# Designing a minibinder against an Hsp20/alpha crystallin family protein

Target, an Hsp20/alpha crystallin family protein: MEIERRILKATWGYNGNLEPLYEVEDEDDEILVTFDLPCVRKEDVEINTTKDTVEVIAKMSNAVCWERWGVVQKEISFQSFRRQIRLPEPVEPGKAHASLKNGILRITLPKTKRKVLISIE

Starting binder: NSDEEAEDIERRRRRLRTLVAEYVRVAQRVDDLERSPDRSAETRETLRELREKLVYLRVYIVLMAAAL

Co-folded model of the target and the binder:
């Protein structure tokens, strides 16, 4: 009960946006990045990728989560996710692809420049 | 498909549990500092940062729970 009262009384805001939770999986040929974006529609997501960063900007949809969200929203003036992360290895931005399913944004980023084994004569 | 959806729902539940655990931890720290007689500028800044974190965690918890 005390925890619920503290949640209800807290003011919130973090640099004007919410930073989504994320994970990075560093595979042999690609990097997989996931973001937890509940209450976000695909058309409201922007993904910006460079060779070594990924940035996500996403507007939250009020229509899907309004009943539970409305209490918190009265104290908050923004409704978006934003986060930029640094990738562990360089990638090919032009070959990236993404999907958003069940509030989980999955971004696949193929790596650049693979090492080649050189034979010794 | 229903198997992929079930896996995604379970992932969200794990994230929700993590967020709640962090919220409890931060809330305890705020309580401890509020009960302390220490009124230094350092303590006041720490309280401000922790209170902002509670707002962040509260919003995220509500959003993750609403999507279940």
């Amino acid at each position: 009960m005390e925890i619920e009262r503290r949640i209800l009384k807290a003011t919130w805001g973090y640099n004007g946006n919410l930073e989504p939770l994320y994970e990075v999986e560093d595979e042999d040929d690609e990097i997989l990045v996931t973001f937890d974006l509940p209450c976000v529609r695909k058309e409201d997501v922007e993904i910006n990728t460079t060779k070594d960063t990924v940035e996500v900007i996403a507007k939250m949809s009020n229509a899907v989560c309004w009943e539970r969200w409305g209490v918190v929203q009265k104290e908050i003036s923004f409704q978006s996710f934003r986060r930029q992360i640094r990738l562990p290895e360089p990638v090919e931005p032009g070959k990236a692809h993404a999907s958003l399913k069940n509030g989980i944004l999955r971004i696949t980023l193929p790596k650049t420049k693979r090492k080649v084994l050189i034979s010794i004569e | 498909n229903s198997d992929e959806e079930a896996e995604d729902i379970e992932r969200r539940r794990r994230r929700l549990r993590t967020l709640v655990a962090e919220y409890v931890r931060v809330a305890q720290r705020v309580d401890d500092l509020e009960r302390s007689p220490d009124r230094s500028a350092e303590t006041r800044e720490t309280l401000r940062e922790l209170r902002e974190k509670l707002v962040y965690l509260r919003v995220y918890i509500v959003l993750m729970a609403a999507a279940l």

All structures and binding changes here are computational predictions, not observations.

## Contacts on both helices

Design 1 is E4W/R11P/D31E/R58M. On binder helix 1, E4 pairs with target K101, R11 bridges target E23 and D36 while touching T34 and I104, and D31 has no lasting contact. On helix 2, R58 rests on target V72. The set is computed to be strongly unfavorable, with no reliable pose. Lost salt bridges and a proline within a helix are plausible causes.

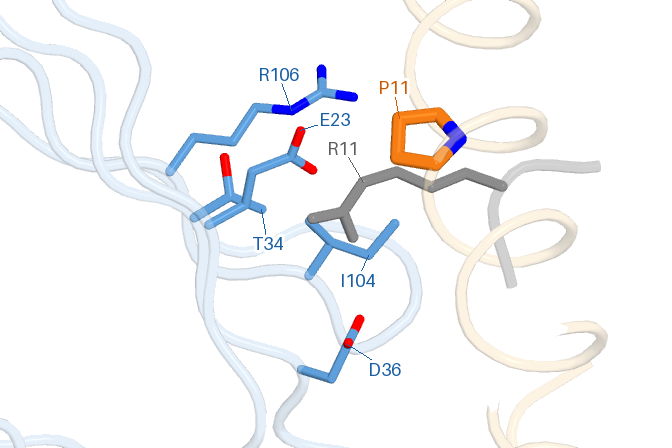
R11P near target E23, T34, D36 and I104, with the old side chain gray, the new one orange and target residues blue. The close-ups each come from a single predicted structure, whose polar contacts are dashed; only those that persist from model to model count as bonds in the text.

Design 2 tries R11K/R12Q/D31T/Y60Q. Besides R11 and D31, it replaces R12, which hydrogen-bonds to the target's N102 backbone, and Y60, which lies against target P20, L21, P38 and F81 and bonds to the L21 and D36 backbone. This is computed to be very unfavorable, and no trustworthy complex forms. Y60Q is my main suspect, since glutamine cannot fill the space of an aromatic ring.

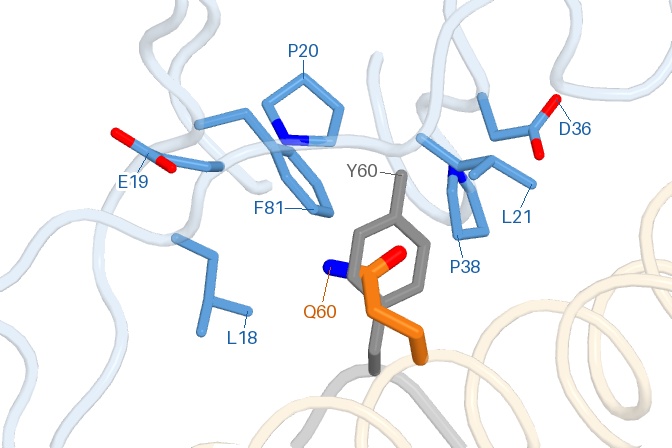
Y60Q among target P20, L21, D36, P38 and F81.

In design 3, E5D/R58K/V59T, the original E5 grazes target N102, R58 touches target V72, and V59 sits against target W12 and W69. Conservative as they look, the changes are computed to be highly unfavorable. The pose becomes uncertain, leaving no contacts to explain why.

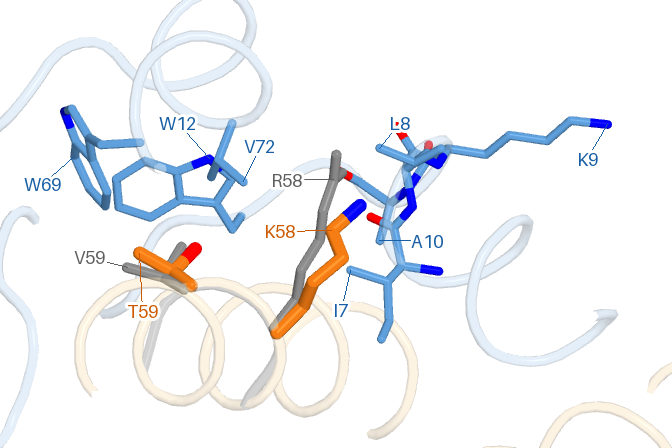
V59T and R58K overlaid on the earlier pose, near target W12, W69 and V72.

Design 4 makes one change, D8P. D8 hydrogen-bonds to target N102, touches I104 and pairs with R106. The result is computed to be unfavorable. Proline keeps only a touch on target N102, so it probably pays for lost polar bonds and a strained helix.

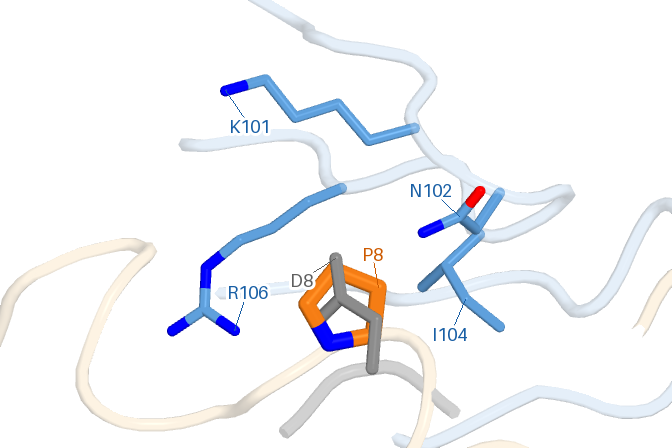
D8P beside target N102, I104 and R106.

Design 5, R51Y, replaces a helix 2 arginine with no consistent target partner. It is computed to be unfavorable. Y51 reaches target I3 and I7, but the pose moves, suggesting that the new packing comes with a poorer overall fit.

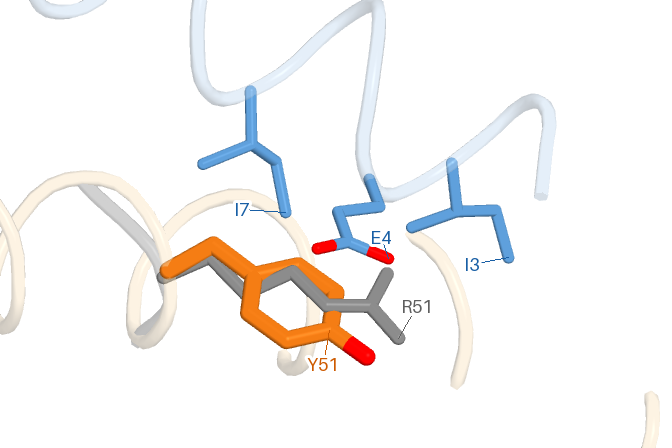
R51Y near target I3 and I7, with the old binder overlaid on the new pose.

Design 6, R11E/E52A/R58Y, alters the arginine bridging target E23 and D36, the unengaged E52, and the arginine on target V72. Together these are computed to be unfavorable. E11 pairs with target R106 instead, and binder D8 loses target I104. A52 skims target T11, while Y58 keeps V72. The new salt bridge seems poor compensation for leaving the acidic patch.

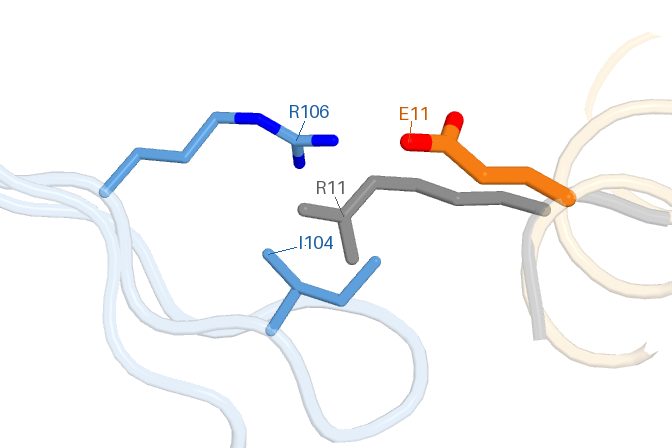
R11E near target I104 and R106, with the old binder overlaid on the new pose.

## The rim around target C39 and N102

Design 7 is E5D/E52D/A67E. Beforehand, E5 only brushes target N102, E52 is free, and A67 touches target P38. The combination is computed to be favorable and becomes the incumbent. D5 pairs with target K101 and hydrogen-bonds to N102, D52 grazes target W12, and E67 adds a bond to the target's C39 backbone. These polar contacts at the rim may share the credit.

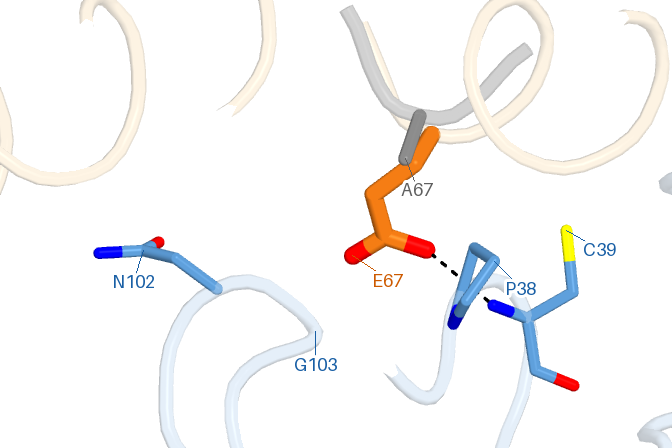
A67E beside target P38 and C39.

Design 8, D5N/R15E/L63M/E67N, revisits D5 and E67. It also replaces R15, which bridges target E23 and D36 and touches I3 and L21, and L63, which nestles against target P38, C39 and M60. The effect is computed to be strongly unfavorable, without a dependable pose. E15 would face two acids, making repulsion one likely factor.

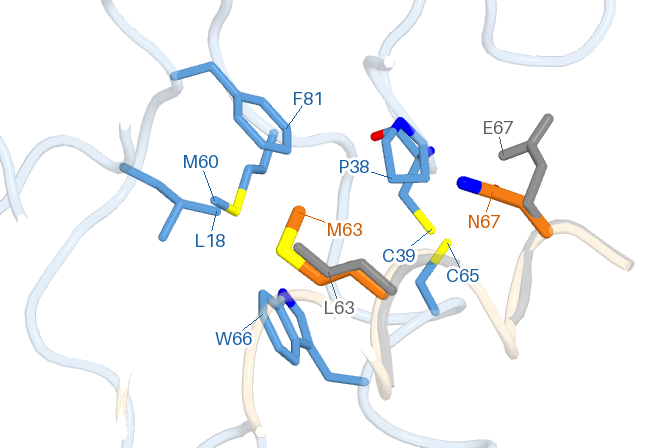
L63M and E67N overlaid on the earlier pose, near target P38, C39 and M60.

Design 9 combines S2E/R15L/Y56N. S2 has no partner, R15 holds the acidic patch, and Y56 covers target A10, T11 and L18 and bonds to the E19 backbone. The outcome is computed to be roughly neutral, so the incumbent stays. L15 touches target I3 and D36, N56 touches target W12 and L18, and binder Y60 gains target W12. This repacking may offset the lost bonds.

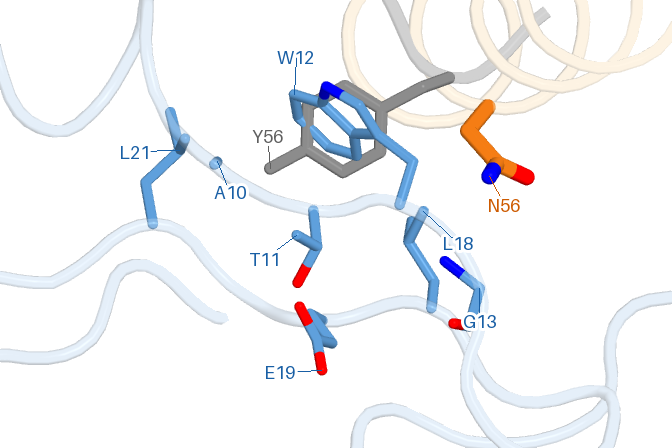
Y56N near target A10, T11, W12, L18 and E19.

In design 10, D5N/R25S/A65L, the outgoing D5 engages target K101 and N102, R25 has no stable contact, and A65 touches target W69. This too is computed to be about neutral and is set aside. N5 retains the bond to target N102, while S25 and L65 have no partners. The D5 salt bridge therefore looks dispensable here.

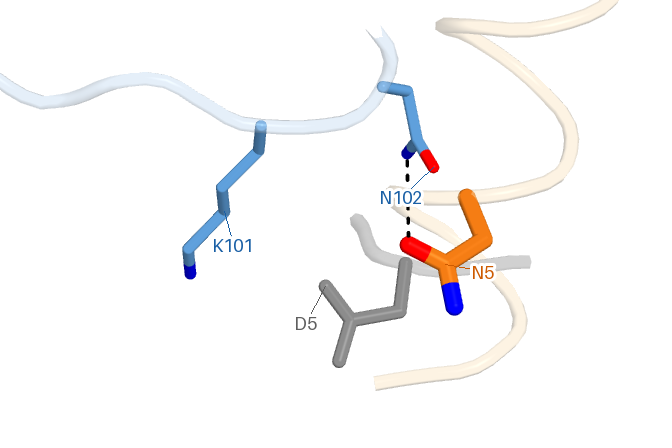
D5N beside target K101 and N102.

Design 11 tests R58H/L63F/E67R. In the incumbent, R58 pairs with target E75, L63 fits against target P38, C39 and M60, and E67 bonds to the target's C39 backbone. The trio is computed to be very unfavorable, and the binder cannot be placed reliably. Phenylalanine may crowd the L63 site, though the altered charges could also matter.

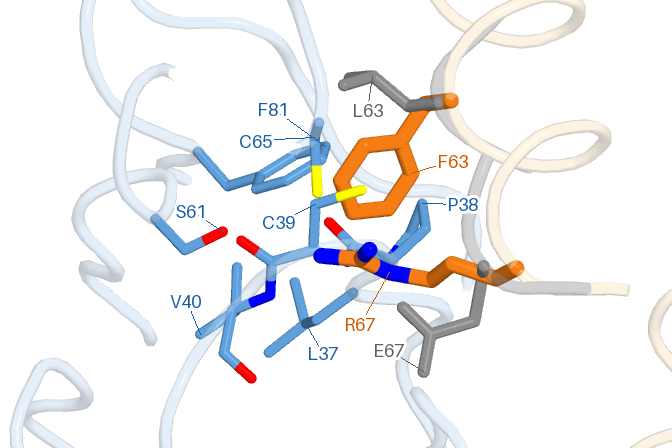
L63F and E67R overlaid on the earlier pose, near target P38, C39 and F81.

## Helix 2 and the target's W12 region

Design 12 is K53A alone. K53 hydrogen-bonds to the target backbone at I7, L8 and A10 and leans on L8. Trimming it is computed to be favorable, giving a new incumbent. A53 has no persistent contact, but binder D52 gains a backbone hydrogen bond with target W12, V55 reaches target W66, and Y56 reaches target L21. The long lysine may have kept its neighbors from settling in.

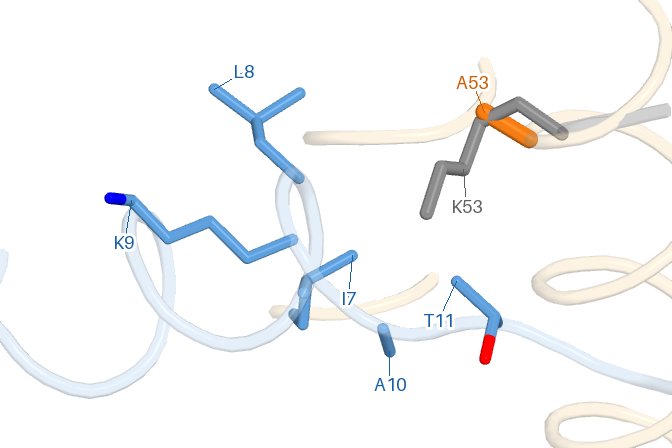
K53A beside target I7, L8 and A10.

Design 13 brings R12I/R51Y/V55I. R12 bonds to the target's N102 backbone, R51 is unengaged, and V55 meets target W12, W66 and F78. The set is computed to be favorable and is carried forward. I55 keeps those aromatic partners, I12 skims target N102 and I104, and Y51 has no steady partner. Isoleucine may fill the aromatic site better, but contacts are both gained and lost elsewhere, so the cause is unclear.

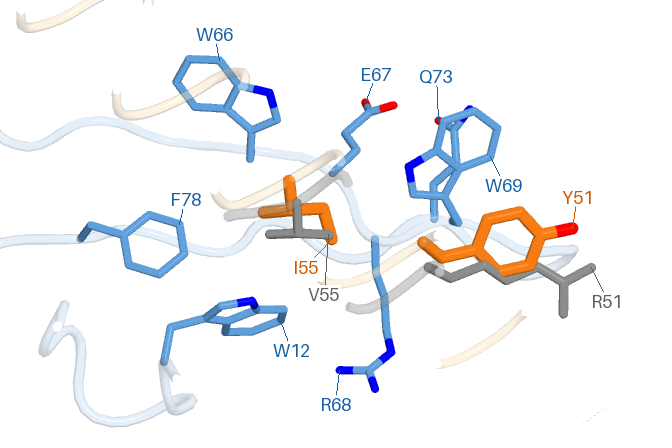
V55I and R51Y near target W12, W66, W69 and F78.

Design 14 returns to Y56N, now by itself. Y56 at this point spans target I7, A10, W12 and L18 and bonds to the E19 backbone. The change is computed to be strongly unfavorable. N56 keeps only target L18, the pose slips, and binder D52 loses target W12. The ring seems to anchor this arrangement; design 9 may have tolerated its loss because the background and accompanying changes differed.

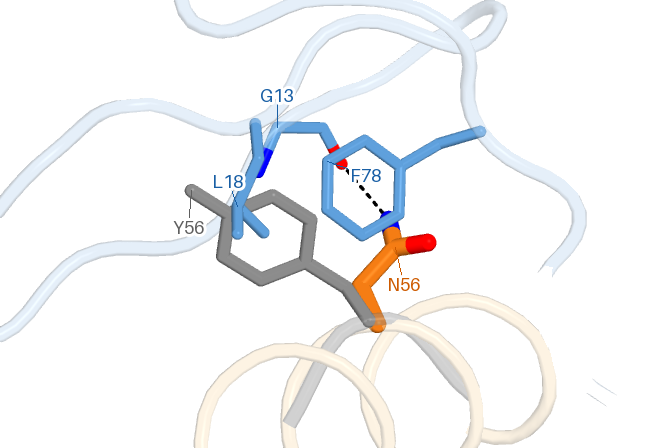
Y56N near target G13, L18 and F78, with the old binder overlaid on the new pose.

Design 15, R44L, swaps a helix 2 residue with no regular target contact. It is computed to be essentially neutral and is not kept. L44 finds no partner either, as expected away from the interface.

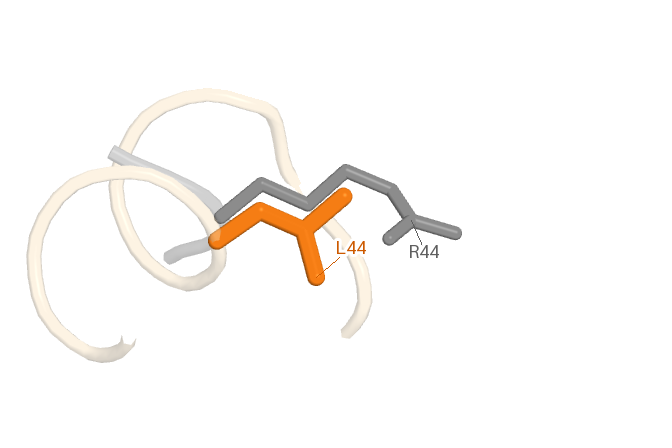
R44L, with no target residue close enough to draw.

## The surface around target D36 and P38

Design 16 is R15N/R58K/L63I. R15 bridges target E23 and D36, R58 just reaches target W69, and L63 contacts target P38, C39, M60 and V64. These changes are computed to be unfavorable. N15 only grazes target D36, K58 loses contact, and I63 trades target V64 for F81. Asparagine offers neither arginine's charge nor leucine's packing, which may explain part of the loss.

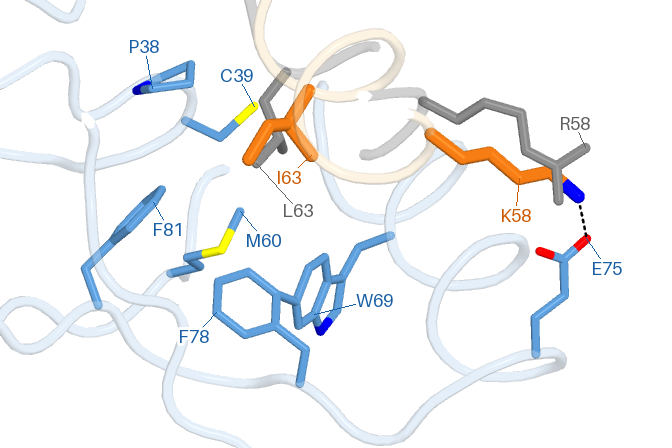
L63I and R58K near target P38, C39, M60, W69 and F81.

Design 17, R58L/L63Y/E67H, changes the same R58 and L63, plus E67, which touches target P38 and G103 and bonds to the C39 backbone. It is computed to be highly unfavorable. L58 has no partner, Y63 trades target V64 for C65, and H67 adds target N102, while binder D52 and I55 lose target W12. The bulkier helix end may pry that region loose.

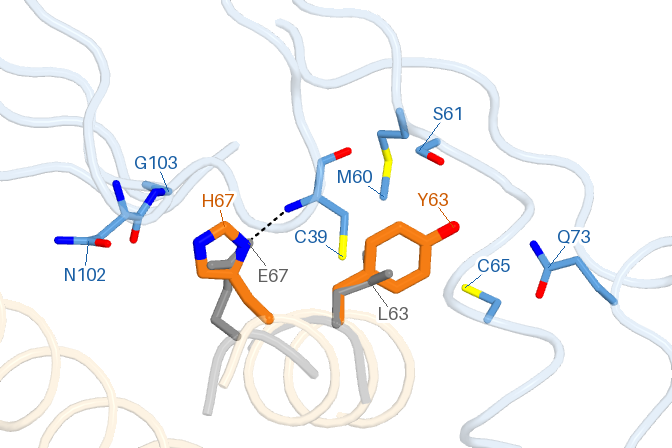
L63Y and E67H near target C39, M60, C65 and N102, with the old binder overlaid on the new pose.

In design 18, A53D/V62L/L63S, neither A53 nor V62 starts with a firm contact, whereas L63 is well surrounded by target P38, C39, M60 and V64. The outcome is computed to be very unfavorable. The pose moves, D53 stays unpaired, L62 reaches target W69, and S63 retains only target P38. Serine is probably too small and polar for this site.

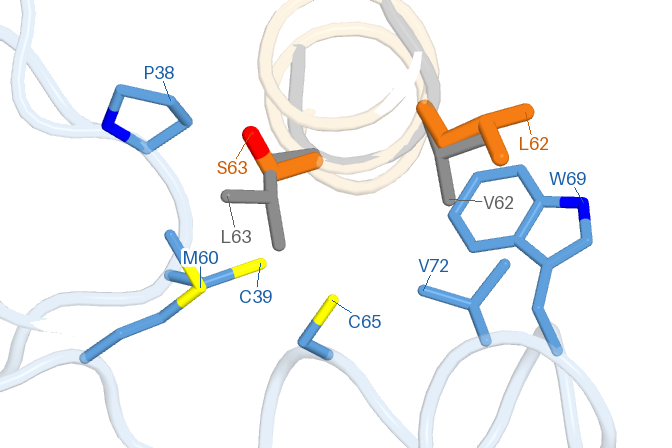
L63S and V62L near target P38, C39, M60 and W69, with the old binder overlaid on the new pose.

Design 19 is I9F/R15K/V59T/M64F. I9 is free, R15 bridges target E23 and D36, V59 touches target W66 and F78, and M64 touches target P38. The combination is computed to be favorable and takes over as incumbent. F9 meets target N102, K15 preserves the salt bridges, and F64 covers target D36 and P38. T59 contacts target L18, V64 and F78 and hydrogen-bonds to W66. That partner may suit threonine better than its surroundings in design 3, though no change is isolated.

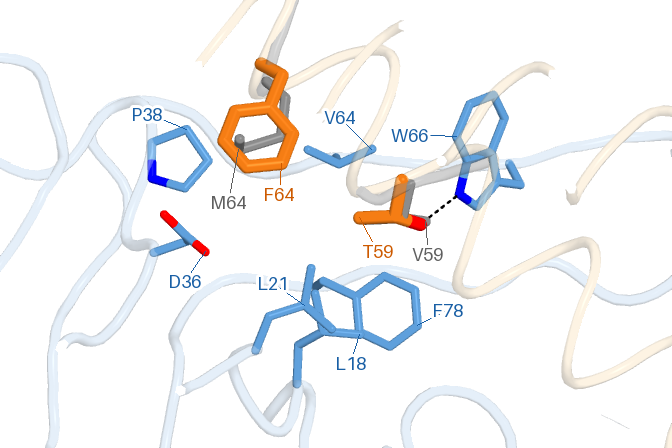
V59T and M64F among target L18, D36, P38, V64, W66 and F78.

## What this target wants

Design 19 is the best overall, computed to be far more favorable than the start, with a confidently predicted interface. It carries E5D/I9F/R12I/R15K/R51Y/E52D/K53A/V55I/V59T/M64F/A67E.

Final binder: NSDEDAEDFERIRRKLRTLVAEYVRVAQRVDDLERSPDRSAETRETLRELYDALIYLRTYIVLFAAEL

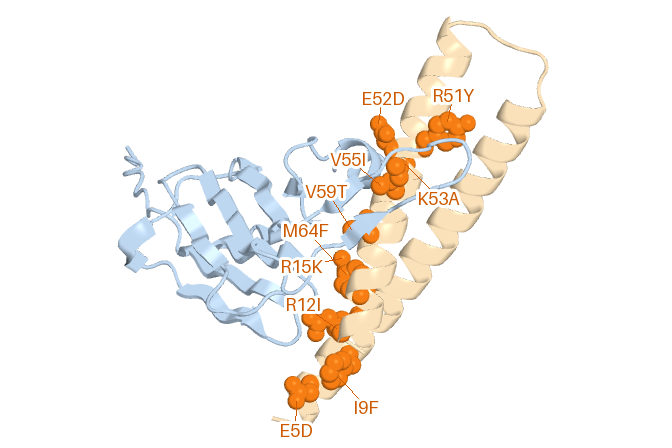
The final complex, with the target pale blue, the binder pale orange and side chains that differ from the start as orange spheres.

On binder helix 1, the predictions favor complementary charges: R11 and a basic residue at 15 facing target E23 and D36, and D8 facing target R106. Acids at 4 and 5 pair with target K101, although the charges at 5 and 15 appear negotiable.

On helix 2, they favor close packing: I55 against target W12 and F78, tyrosines at 56 and 60 for ring contacts and bonds to the target backbone, and leucine at 63 against target P38, C39 and M60. A small residue at 53 helps, and T59, F64 and E67 belong to favorable combinations.

The predictions argue against prolines in helix 1, acids facing the acidic patch, and shrinking either of those tyrosines. Every design replacing binder R11 or L63 also fares worse, though always with other changes alongside.